# Shaping a minibinder against an Acidithiobacillus ferrooxidans glycosyltransferase

Target glycosyltransferase, possibly a single domain of the enzyme: MTASIIVPCHNESGSLQTLYTRVRAVMDEAGEPWEMICVNDGSGDDTLLQLIALHHQDRRVRVIDLSRNFGKEAALTAGLDAAQGEAAIPLD

Starting minibinder, 82 residues: MVKRELVEVSDGVYKLTVSVSANGERRPIEFLIEVIRPGMRFIELSSESAEGISDELYDAALEAFEEFIESDEYREFMERYR

Predicted starting complex, target first:
């Protein structure tokens, strides 16, 4: 496993599928192993459910749930700390 | 209706089982919740428990999961690992 894509998510239910599709296309074309660590940062909409659905669809998507909204930088840090890849790529 | 059970299966790792029904079938669907550190946990849907389920059973499992994350039980769980 060589690349970890870190995605902070707060109230992103409308955009997650599109983002996932783009990440998959780029990373699969690059041909290296990858994971996508999505960090649910205390969302009030169905973001966490959408993340679980993506995880079910593709096990390379991993889901971290935070106890409350800590803010984007803290969510990125949580994902970076959990990353198992040799390179970590935060997405904003 | 009590459809769910949350059990610690090893230190900091919990299994949430939701018993769901659709189209005359009933399945136990399992989620794993791994506490990484205070305030932070991985959540996984067990692919084995969800193998071959219909879209309707999957939707029921997600609804049950949503009820859990909005419940006092999950809130108390999060407070324990705050």
């Amino acid at each position: 496993m060589t690349a970890s894509i870190i995605v902070p998510c707060h109230n992103e239910s409308g955009s997650l599928q599109t983002l996932y599709t783009r990440v998959r296309a780029v990373m699969d074309e690059a041909g290296e192993p990858w994971e996508m660590i999505c960090v649910n940062d205390g969302s009030g909409d169905d973001t966490l459910l959408q993340l679980i659905a993506l995880h079910h669809q593709d096990r390379r998507v991993r889901v971290i749930d935070l106890s409350r909204n800590f803010g984007k930088e803290a969510a990125l840090t949580a994902g970076l700390d959990a990353a198992q890849g040799e390179a970590a790529i935060p997405l904003d | 209706m009590v459809k769910r059970e949350l059990v610690e299966v090893s230190d900091g790792v919990y299994k949430l089982t939701v018993s769901v029904s659709a189209n005359g079938e009933r399945r136990p669907i399992e989620f794993l919740i791994e506490v990484i550190r205070p305030g932070m946990r991985f959540i996984e849907l067990s692919s084995e428990s969800a193998e071959g389920i219909s879209d309707e059973l999957y939707d029921a499992a997600l609804e049950a999961f949503e009820e859990f994350i909005e419940s006092d039980e999950y809130r108390e769980f999060m407070e324990r690992y705050r």

The site centres on a target strand, Arg62 to Leu66. The binder's fourth strand pairs with it through backbone hydrogen bonds, from Arg41 to target Asp65 and from Ile43 to target Val63. On one side, binder Met40 and Phe42 cover a patch around target Ile64, Ala78 and Ala82, while binder Arg37 forms a salt bridge with target Asp81. On the other, the binder's first helix lies along the target helix carrying Leu48, Leu49, Ile52 and His56.

All structures and outcomes here are computed predictions, untested by experiment. Each round compares a variant with the parent sequence, the best design so far. Substitutions are always in the binder, and residues belong to the binder unless marked as the target's.

## Round 1

Gly39→Lys + Met78→Leu comes out far behind the parent sequence in the prediction. Lys39 keeps glycine's backbone hydrogen bond to target Ser67 and reaches target Phe70, but brings a positive charge close to target Arg68. In the second helix, Leu78 largely gives up methionine's contact with target Ser67, and Arg41 loses its salt bridge to target Asp65. Charge repulsion is a plausible cause, although this round cannot separate the substitutions. Neither is kept.

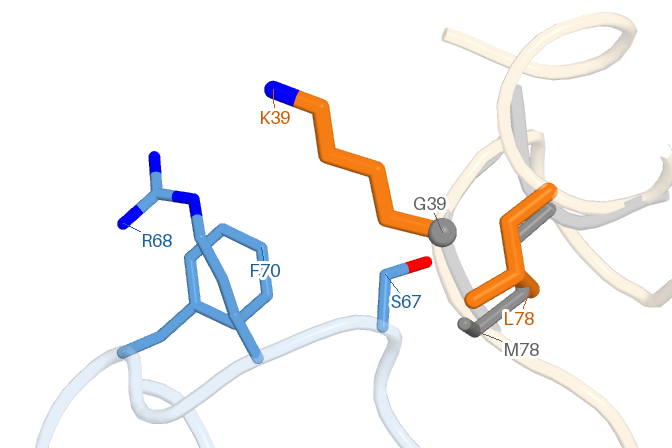
Gly39→Lys + Met78→Leu near target Ser67, Arg68 and Phe70, with old side chains gray, new ones orange and target residues blue. In every panel, a dashed line is a polar contact in that particular model; the text counts only contacts that most of the models share.

## Round 2

Pro28→Asp + Ala50→Val comes out ahead in the prediction and becomes the parent sequence. Position 28, in the third strand, has no lasting contact with the target as either residue. In a loop, Ala50 only grazes target His56, whereas the larger valine rests against it. Added nonpolar contact may help, as may removing a proline from a strand, so the credit stays with the pair.

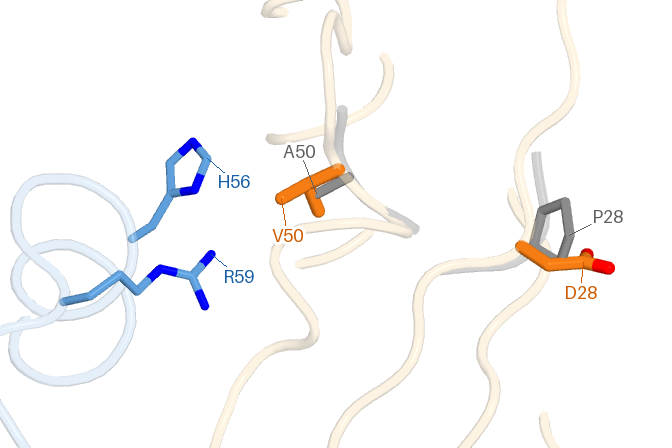
Pro28→Asp + Ala50→Val, shown with target His56 and Arg59.

## Round 3

With Arg41→Ile, the design falls far behind and the parent sequence stands. Arginine lies along target Asp65, pairs with its charge and hydrogen-bonds to target Ser67. Isoleucine preserves only the backbone pairing, and neighbouring Phe42 and Ile43 also lose contacts. Although isoleucine generally suits strands, this position appears to favor a long, polar side chain.

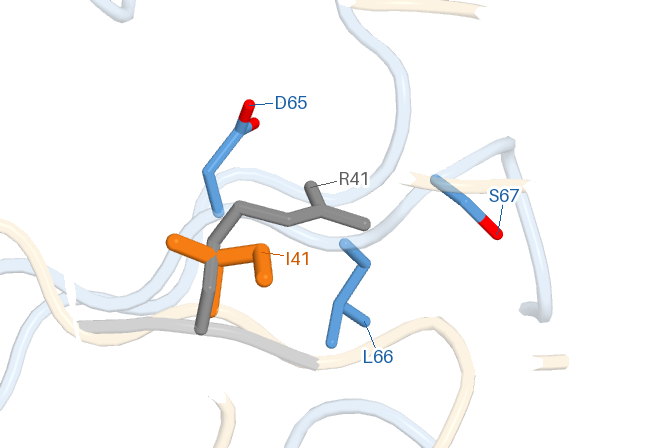
Arg41→Ile beside target Asp65, Leu66 and Ser67.

## Round 4

Ile43→His + Ser46→Thr trails by a wide margin and is dropped. In the parent sequence, Ile43 nestles among target Leu48, Ile52 and Asp65, while loop residue Ser46 skims target Arg59. The variant cannot be placed reliably on the target, so its contacts are unknown. A polar ring may sit poorly in isoleucine's largely hydrophobic niche, but a contribution from threonine cannot be excluded.

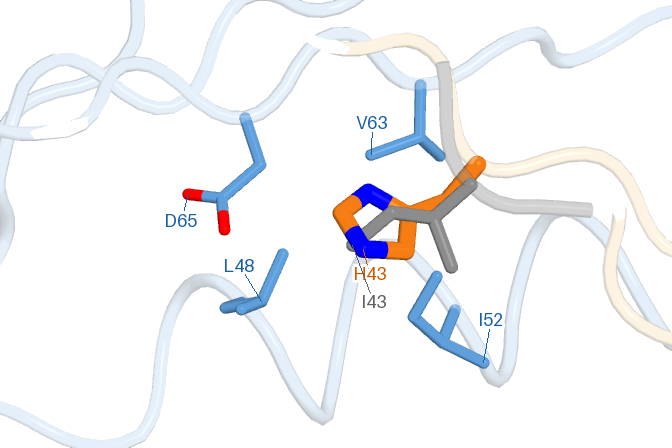
Ile43→His with target Leu48, Ile52, Val63 and Asp65.

## Round 5

The prediction puts Phe31→Trp about level with the parent sequence, which is retained. From the third strand, phenylalanine hardly reaches target Ile52, while the larger indole meets both target Ile52 and His55. Tyr58 and Leu62 gain contacts too, but Met40, Ile43 and Leu45 give some up. Gains along the target helix may be offset by these losses in the fourth strand.

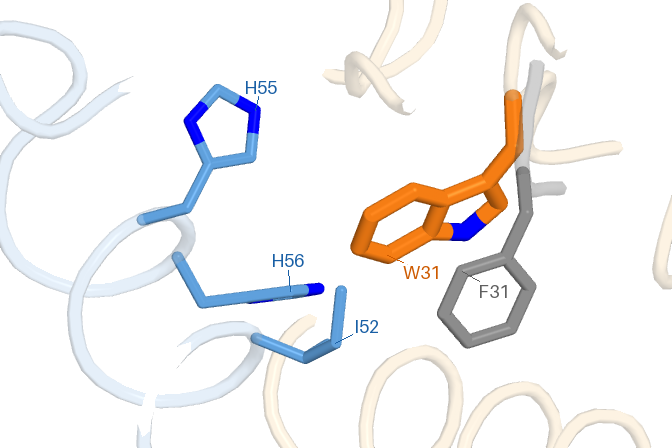
Phe31→Trp near target Ile52, His55 and His56.

## Round 6

Met40→Leu lands far behind in the prediction and is discarded. Leucine touches the same target residues as methionine, namely Ile64, Leu66 and Ala78, although Ile36 loses contact with target Ile64. The contacts do not explain so large a setback. Possibly the branched leucine adapts less readily than flexible methionine to the space beside the paired strands.

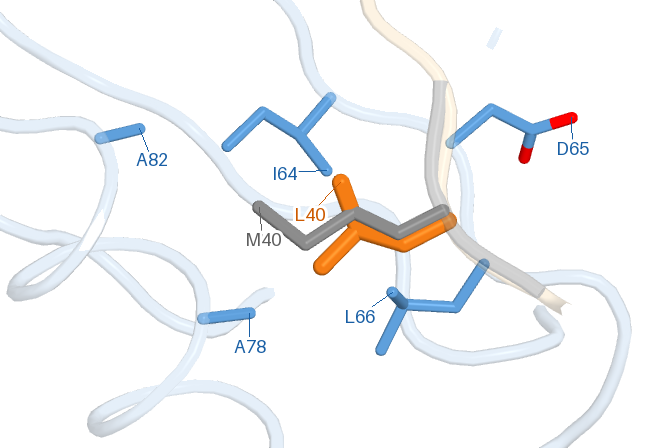
Met40→Leu among target Ile64, Leu66, Ala78 and Ala82.

## Round 7

Leu62→Tyr finishes roughly even with the parent sequence and is not carried forward. Leucine, in the first helix, only brushes target Leu49 and Ile52. Tyrosine lies against target Ile52, His55 and His56 and hydrogen-bonds to target His55. Meanwhile Met40 and Phe42 both lose target Ile64, which suggests that one side of the interface gains at the other's expense.

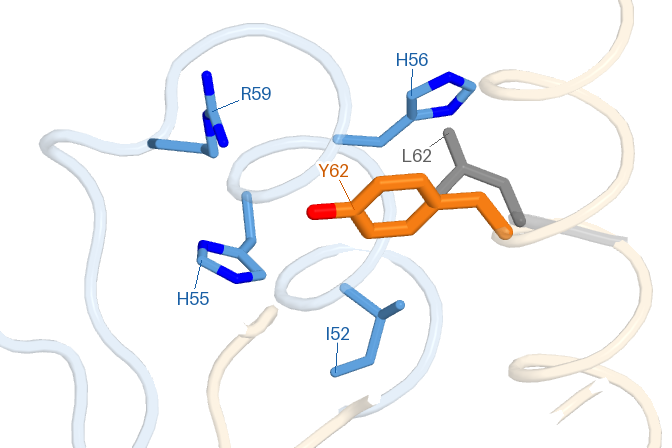
Leu62→Tyr near target Ile52, His55, His56 and Arg59, with the old binder superimposed on the new pose.

## Round 8

Met40→Ala moves the design ahead in the prediction and enters the parent sequence. Alanine gives up methionine's packing against target Ile64, Leu66 and Ala78, keeping only faint contact with the target strand, and Arg37 now reaches target Ala78. Taken with the leucine result, this suggests that fit matters more here than buried surface. A small side chain may let its neighbours settle more comfortably.

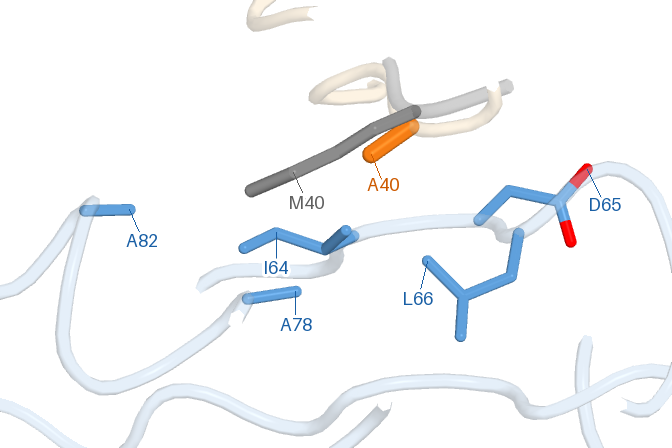
Met40→Ala among target Ile64, Leu66, Ala78 and Ala82.

## Round 9

Ala40→Asn + Phe42→Tyr comes out far behind, leaving the parent sequence unchanged. Asn40 gains contact with target Leu66, but Tyr42 keeps only target Arg62, losing phenylalanine's contacts with target Ile64 and Ala82. Arg37 also leaves target Ala78. Both substitutions bring polar groups to a nonpolar patch, where shedding water is costly, so either could be responsible.

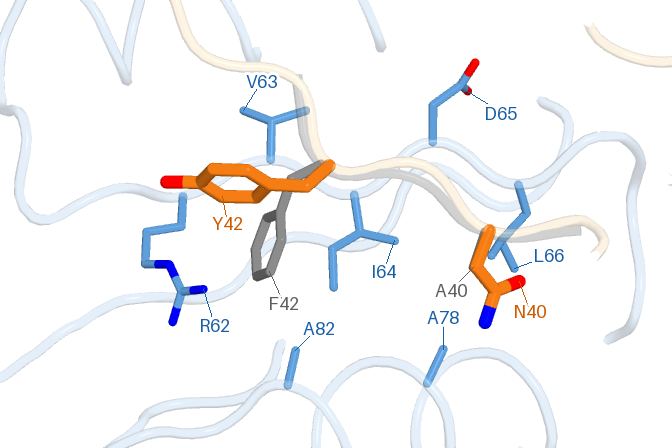
Ala40→Asn + Phe42→Tyr with target Arg62, Ile64, Leu66, Ala78 and Ala82.

## Round 10

The prediction places Arg37→Tyr + Arg41→His far behind, so both arginines stay. At the end of the third strand, Tyr37 loses the salt bridge to target Asp81 and scarcely reaches target Ala78. His41 retains the backbone pairing with target Asp65, but neither the salt bridge nor the hydrogen bond to target Ser67. Removing positive charges opposite acidic residues probably hurts, though each substitution's share is unknown.

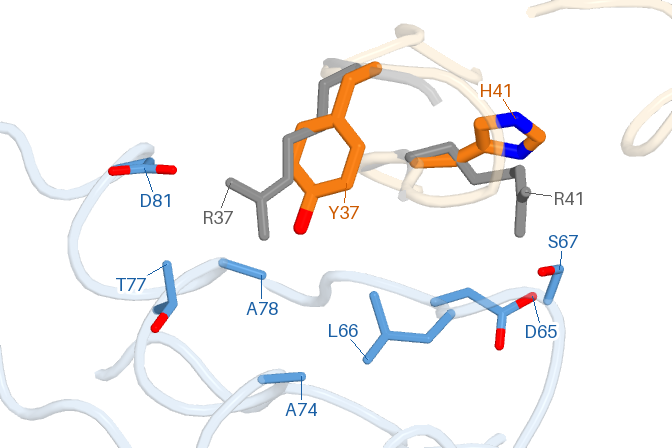
Arg37→Tyr + Arg41→His with target Asp65, Ser67, Ala78 and Asp81.

## Round 11

Asp28→Glu + Met78→Leu comes out about level and is not adopted. Position 28 still makes no stable target contact, and Leu78 rests against target Ser67 as methionine does. Both substitutions conserve the chemistry of their positions. The apparent tolerance of Leu78 points to Lys39 as the likelier problem in round 1, although the surrounding sequence differs.

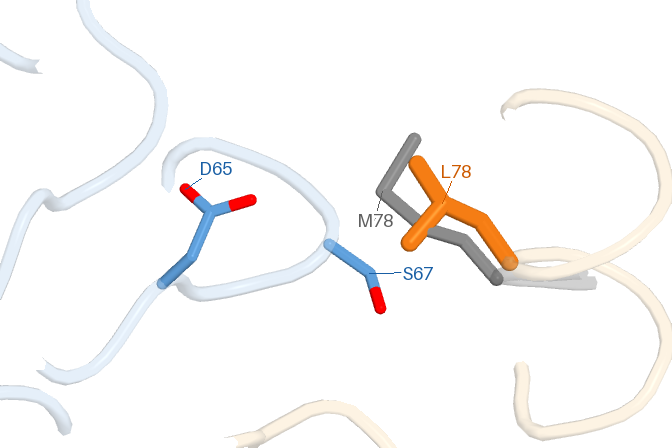
Met78→Leu beside target Asp65 and Ser67.

## Round 12

With Phe42→Arg + Ile43→Leu, the design comes out behind, and both substitutions are set aside. Leu43 reproduces isoleucine's contacts with target Ile52 and Asp65 and its backbone pairing with target Val63. Arg42, however, loses the aromatic ring's packing against target Arg62, Ile64 and Ala82, and places a like charge near target Arg62. The contacts implicate position 42, without proving leucine harmless.

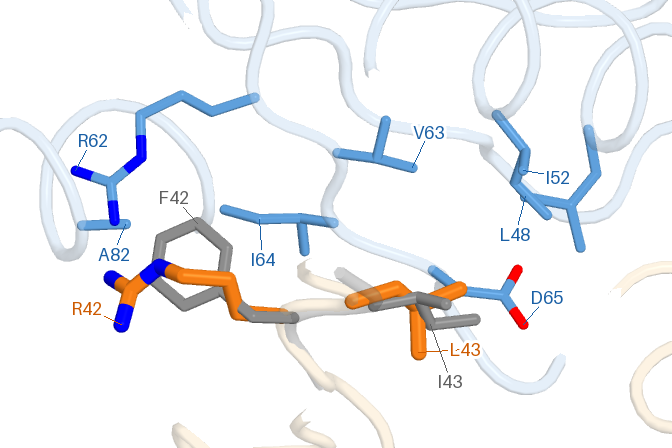
Phe42→Arg + Ile43→Leu with target Ile52, Arg62, Val63, Ile64 and Ala82.

## Round 13

Arg41→Ile, now in a parent sequence containing Ala40, again falls far behind and is rejected. Isoleucine keeps the backbone pairing and this time leans on target Asp65, but it cannot supply the salt bridge or the hydrogen bond to target Ser67. Ile43 again loses contact with target Asp65. The repeat supports the inference that nonpolar contact is a poor replacement for arginine here.

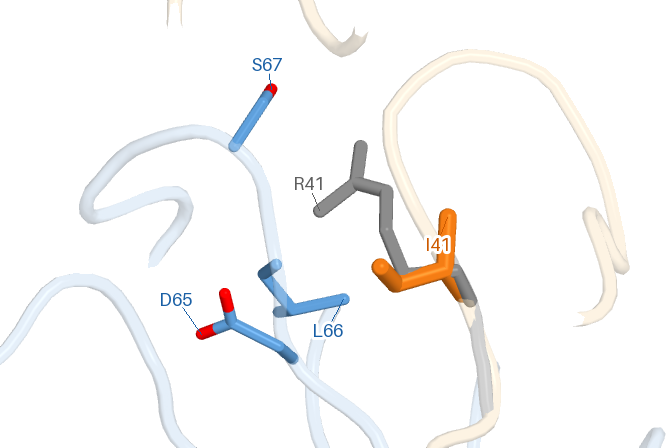
Arg41→Ile with target Asp65, Leu66 and Ser67.

## Round 14

Tyr58→Asn ends up behind in the prediction, and tyrosine remains. In the first helix, the aromatic ring lies against target His56, whereas asparagine offers that residue a hydrogen bond. Leu62 gains target Ala53, but Val50 loses target His56, Phe65 loses target Leu49 and Ile43 loses target Asp65. The new hydrogen bond apparently does not repay the loss of a broad packing surface.

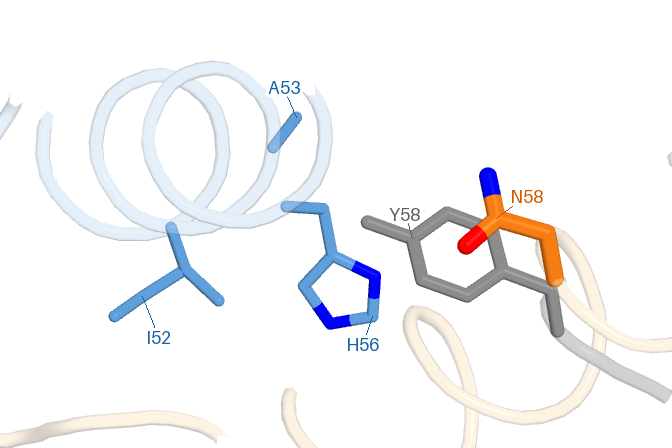
Tyr58→Asn near target Ile52, Ala53 and His56.

## Round 15

Ser47→Pro leaves the prediction essentially unchanged, and the parent sequence keeps serine. In the loop after the fourth strand, proline turns a glancing contact with target Arg59 into a fuller one. Extra contact with a flexible side chain at the rim seems to count for little.

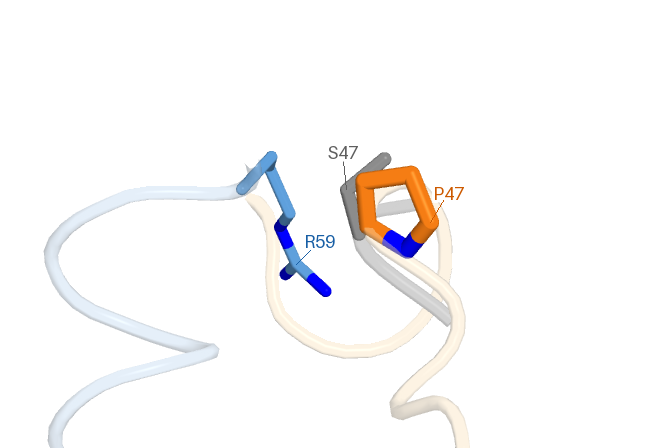
Ser47→Pro beside target Arg59.

## Round 16

Arg37→Leu + Phe65→Ile finishes far behind and goes no further. Leu37 loses the salt bridge to target Asp81 and the contact with target Ala78. Where Phe65 covers target Leu48, Leu49 and Ile52, the smaller isoleucine only skims the helix. Arg41 also loses its salt bridge and its hydrogen bond to target Ser67, while Tyr58 and Met78 gain contacts. Lost charge pairing and thinner hydrophobic packing are both plausible causes.

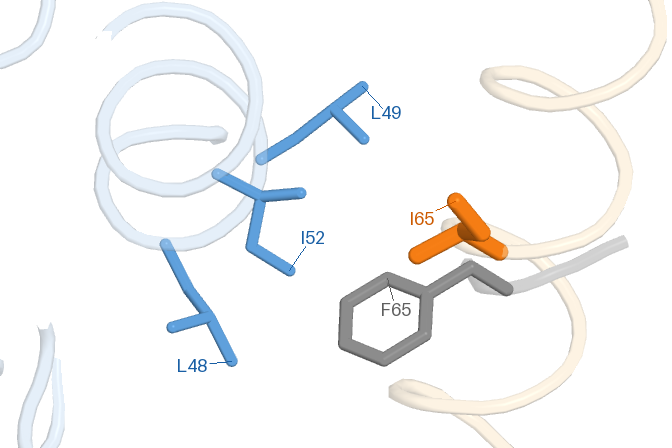
Phe65→Ile facing target Leu48, Leu49 and Ile52.

## Round 17

Tyr58→Phe + Ile69→Lys comes out ahead in the prediction, and both substitutions are kept. Phe58 preserves the ring contact with target His56 and adds target Ala53. Further along the first helix, Lys69 maintains isoleucine's contact with target Leu48 and forms a salt bridge to target Asp65, a dual role suited to a hydrocarbon chain with a charged tip. Leu45 and Leu62 gain contact with target Ile52.

In exchange, Phe65 loses target Leu49, and Arg41 loses its salt bridge and its hydrogen bond to target Ser67. Lysine may be taking over the charge pairing, but neither substitution is tested alone.

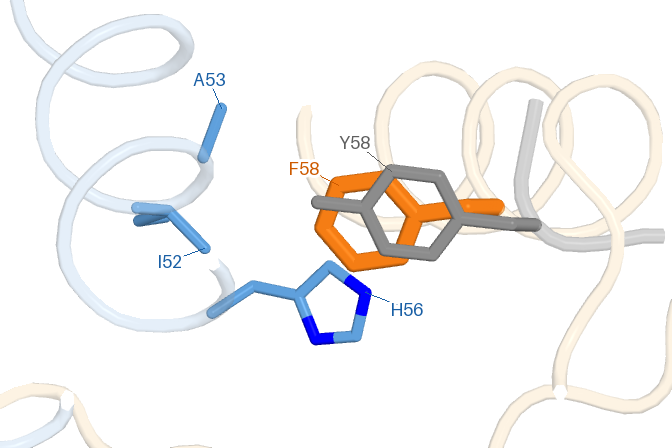
Tyr58→Phe near target Ile52, Ala53 and His56.

## The final design

The best design is that of round 17, which comes out far ahead of the start and has a confidently predicted interface. It carries Pro28→Asp + Met40→Ala + Ala50→Val + Tyr58→Phe + Ile69→Lys.

Final sequence: MVKRELVEVSDGVYKLTVSVSANGERRDIEFLIEVIRPGARFIELSSESVEGISDELFDAALEAFEEFKESDEYREFMERYR

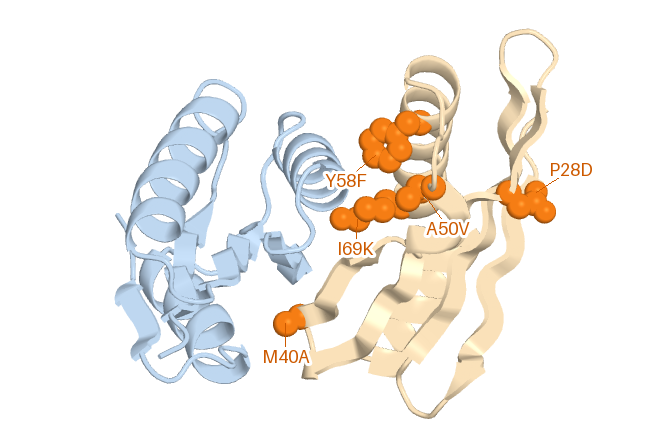
The final complex, with the target pale blue, the binder pale orange and side chains that differ from the start as orange spheres.

## What this target wants from a binder

The predictions favor a binder that extends the target's sheet, with backbone hydrogen bonds from Gly39, Arg41 and Ile43 to target Ser67, Asp65 and Val63, respectively. Along this strand, they prefer alanine at 40 to methionine and especially to leucine. Phenylalanine at 42 and an aliphatic residue at 43 also appear to suit the nonpolar surfaces, although that evidence comes from paired substitutions.

They also favor positive partners for the target's acidic residues: Arg37 for target Asp81, and Arg41 or Lys69 for target Asp65. Arginine remains the best-supported choice at 41, since no round replaces it once Lys69 is present. Against the target helix, the favored design presents a nonpolar face made of Leu45, Val50, Leu62 and aromatic rings at 58 and 65.

The predictions argue against polar or charged groups at 40, 42 and 43, positive charges near target Arg62 or Arg68, and smaller replacements for the rings at 58 and 65. Added contacts at 31, 47 and 62 bring no clear predicted benefit, so each new contact is best weighed against what the rest of the interface gives up.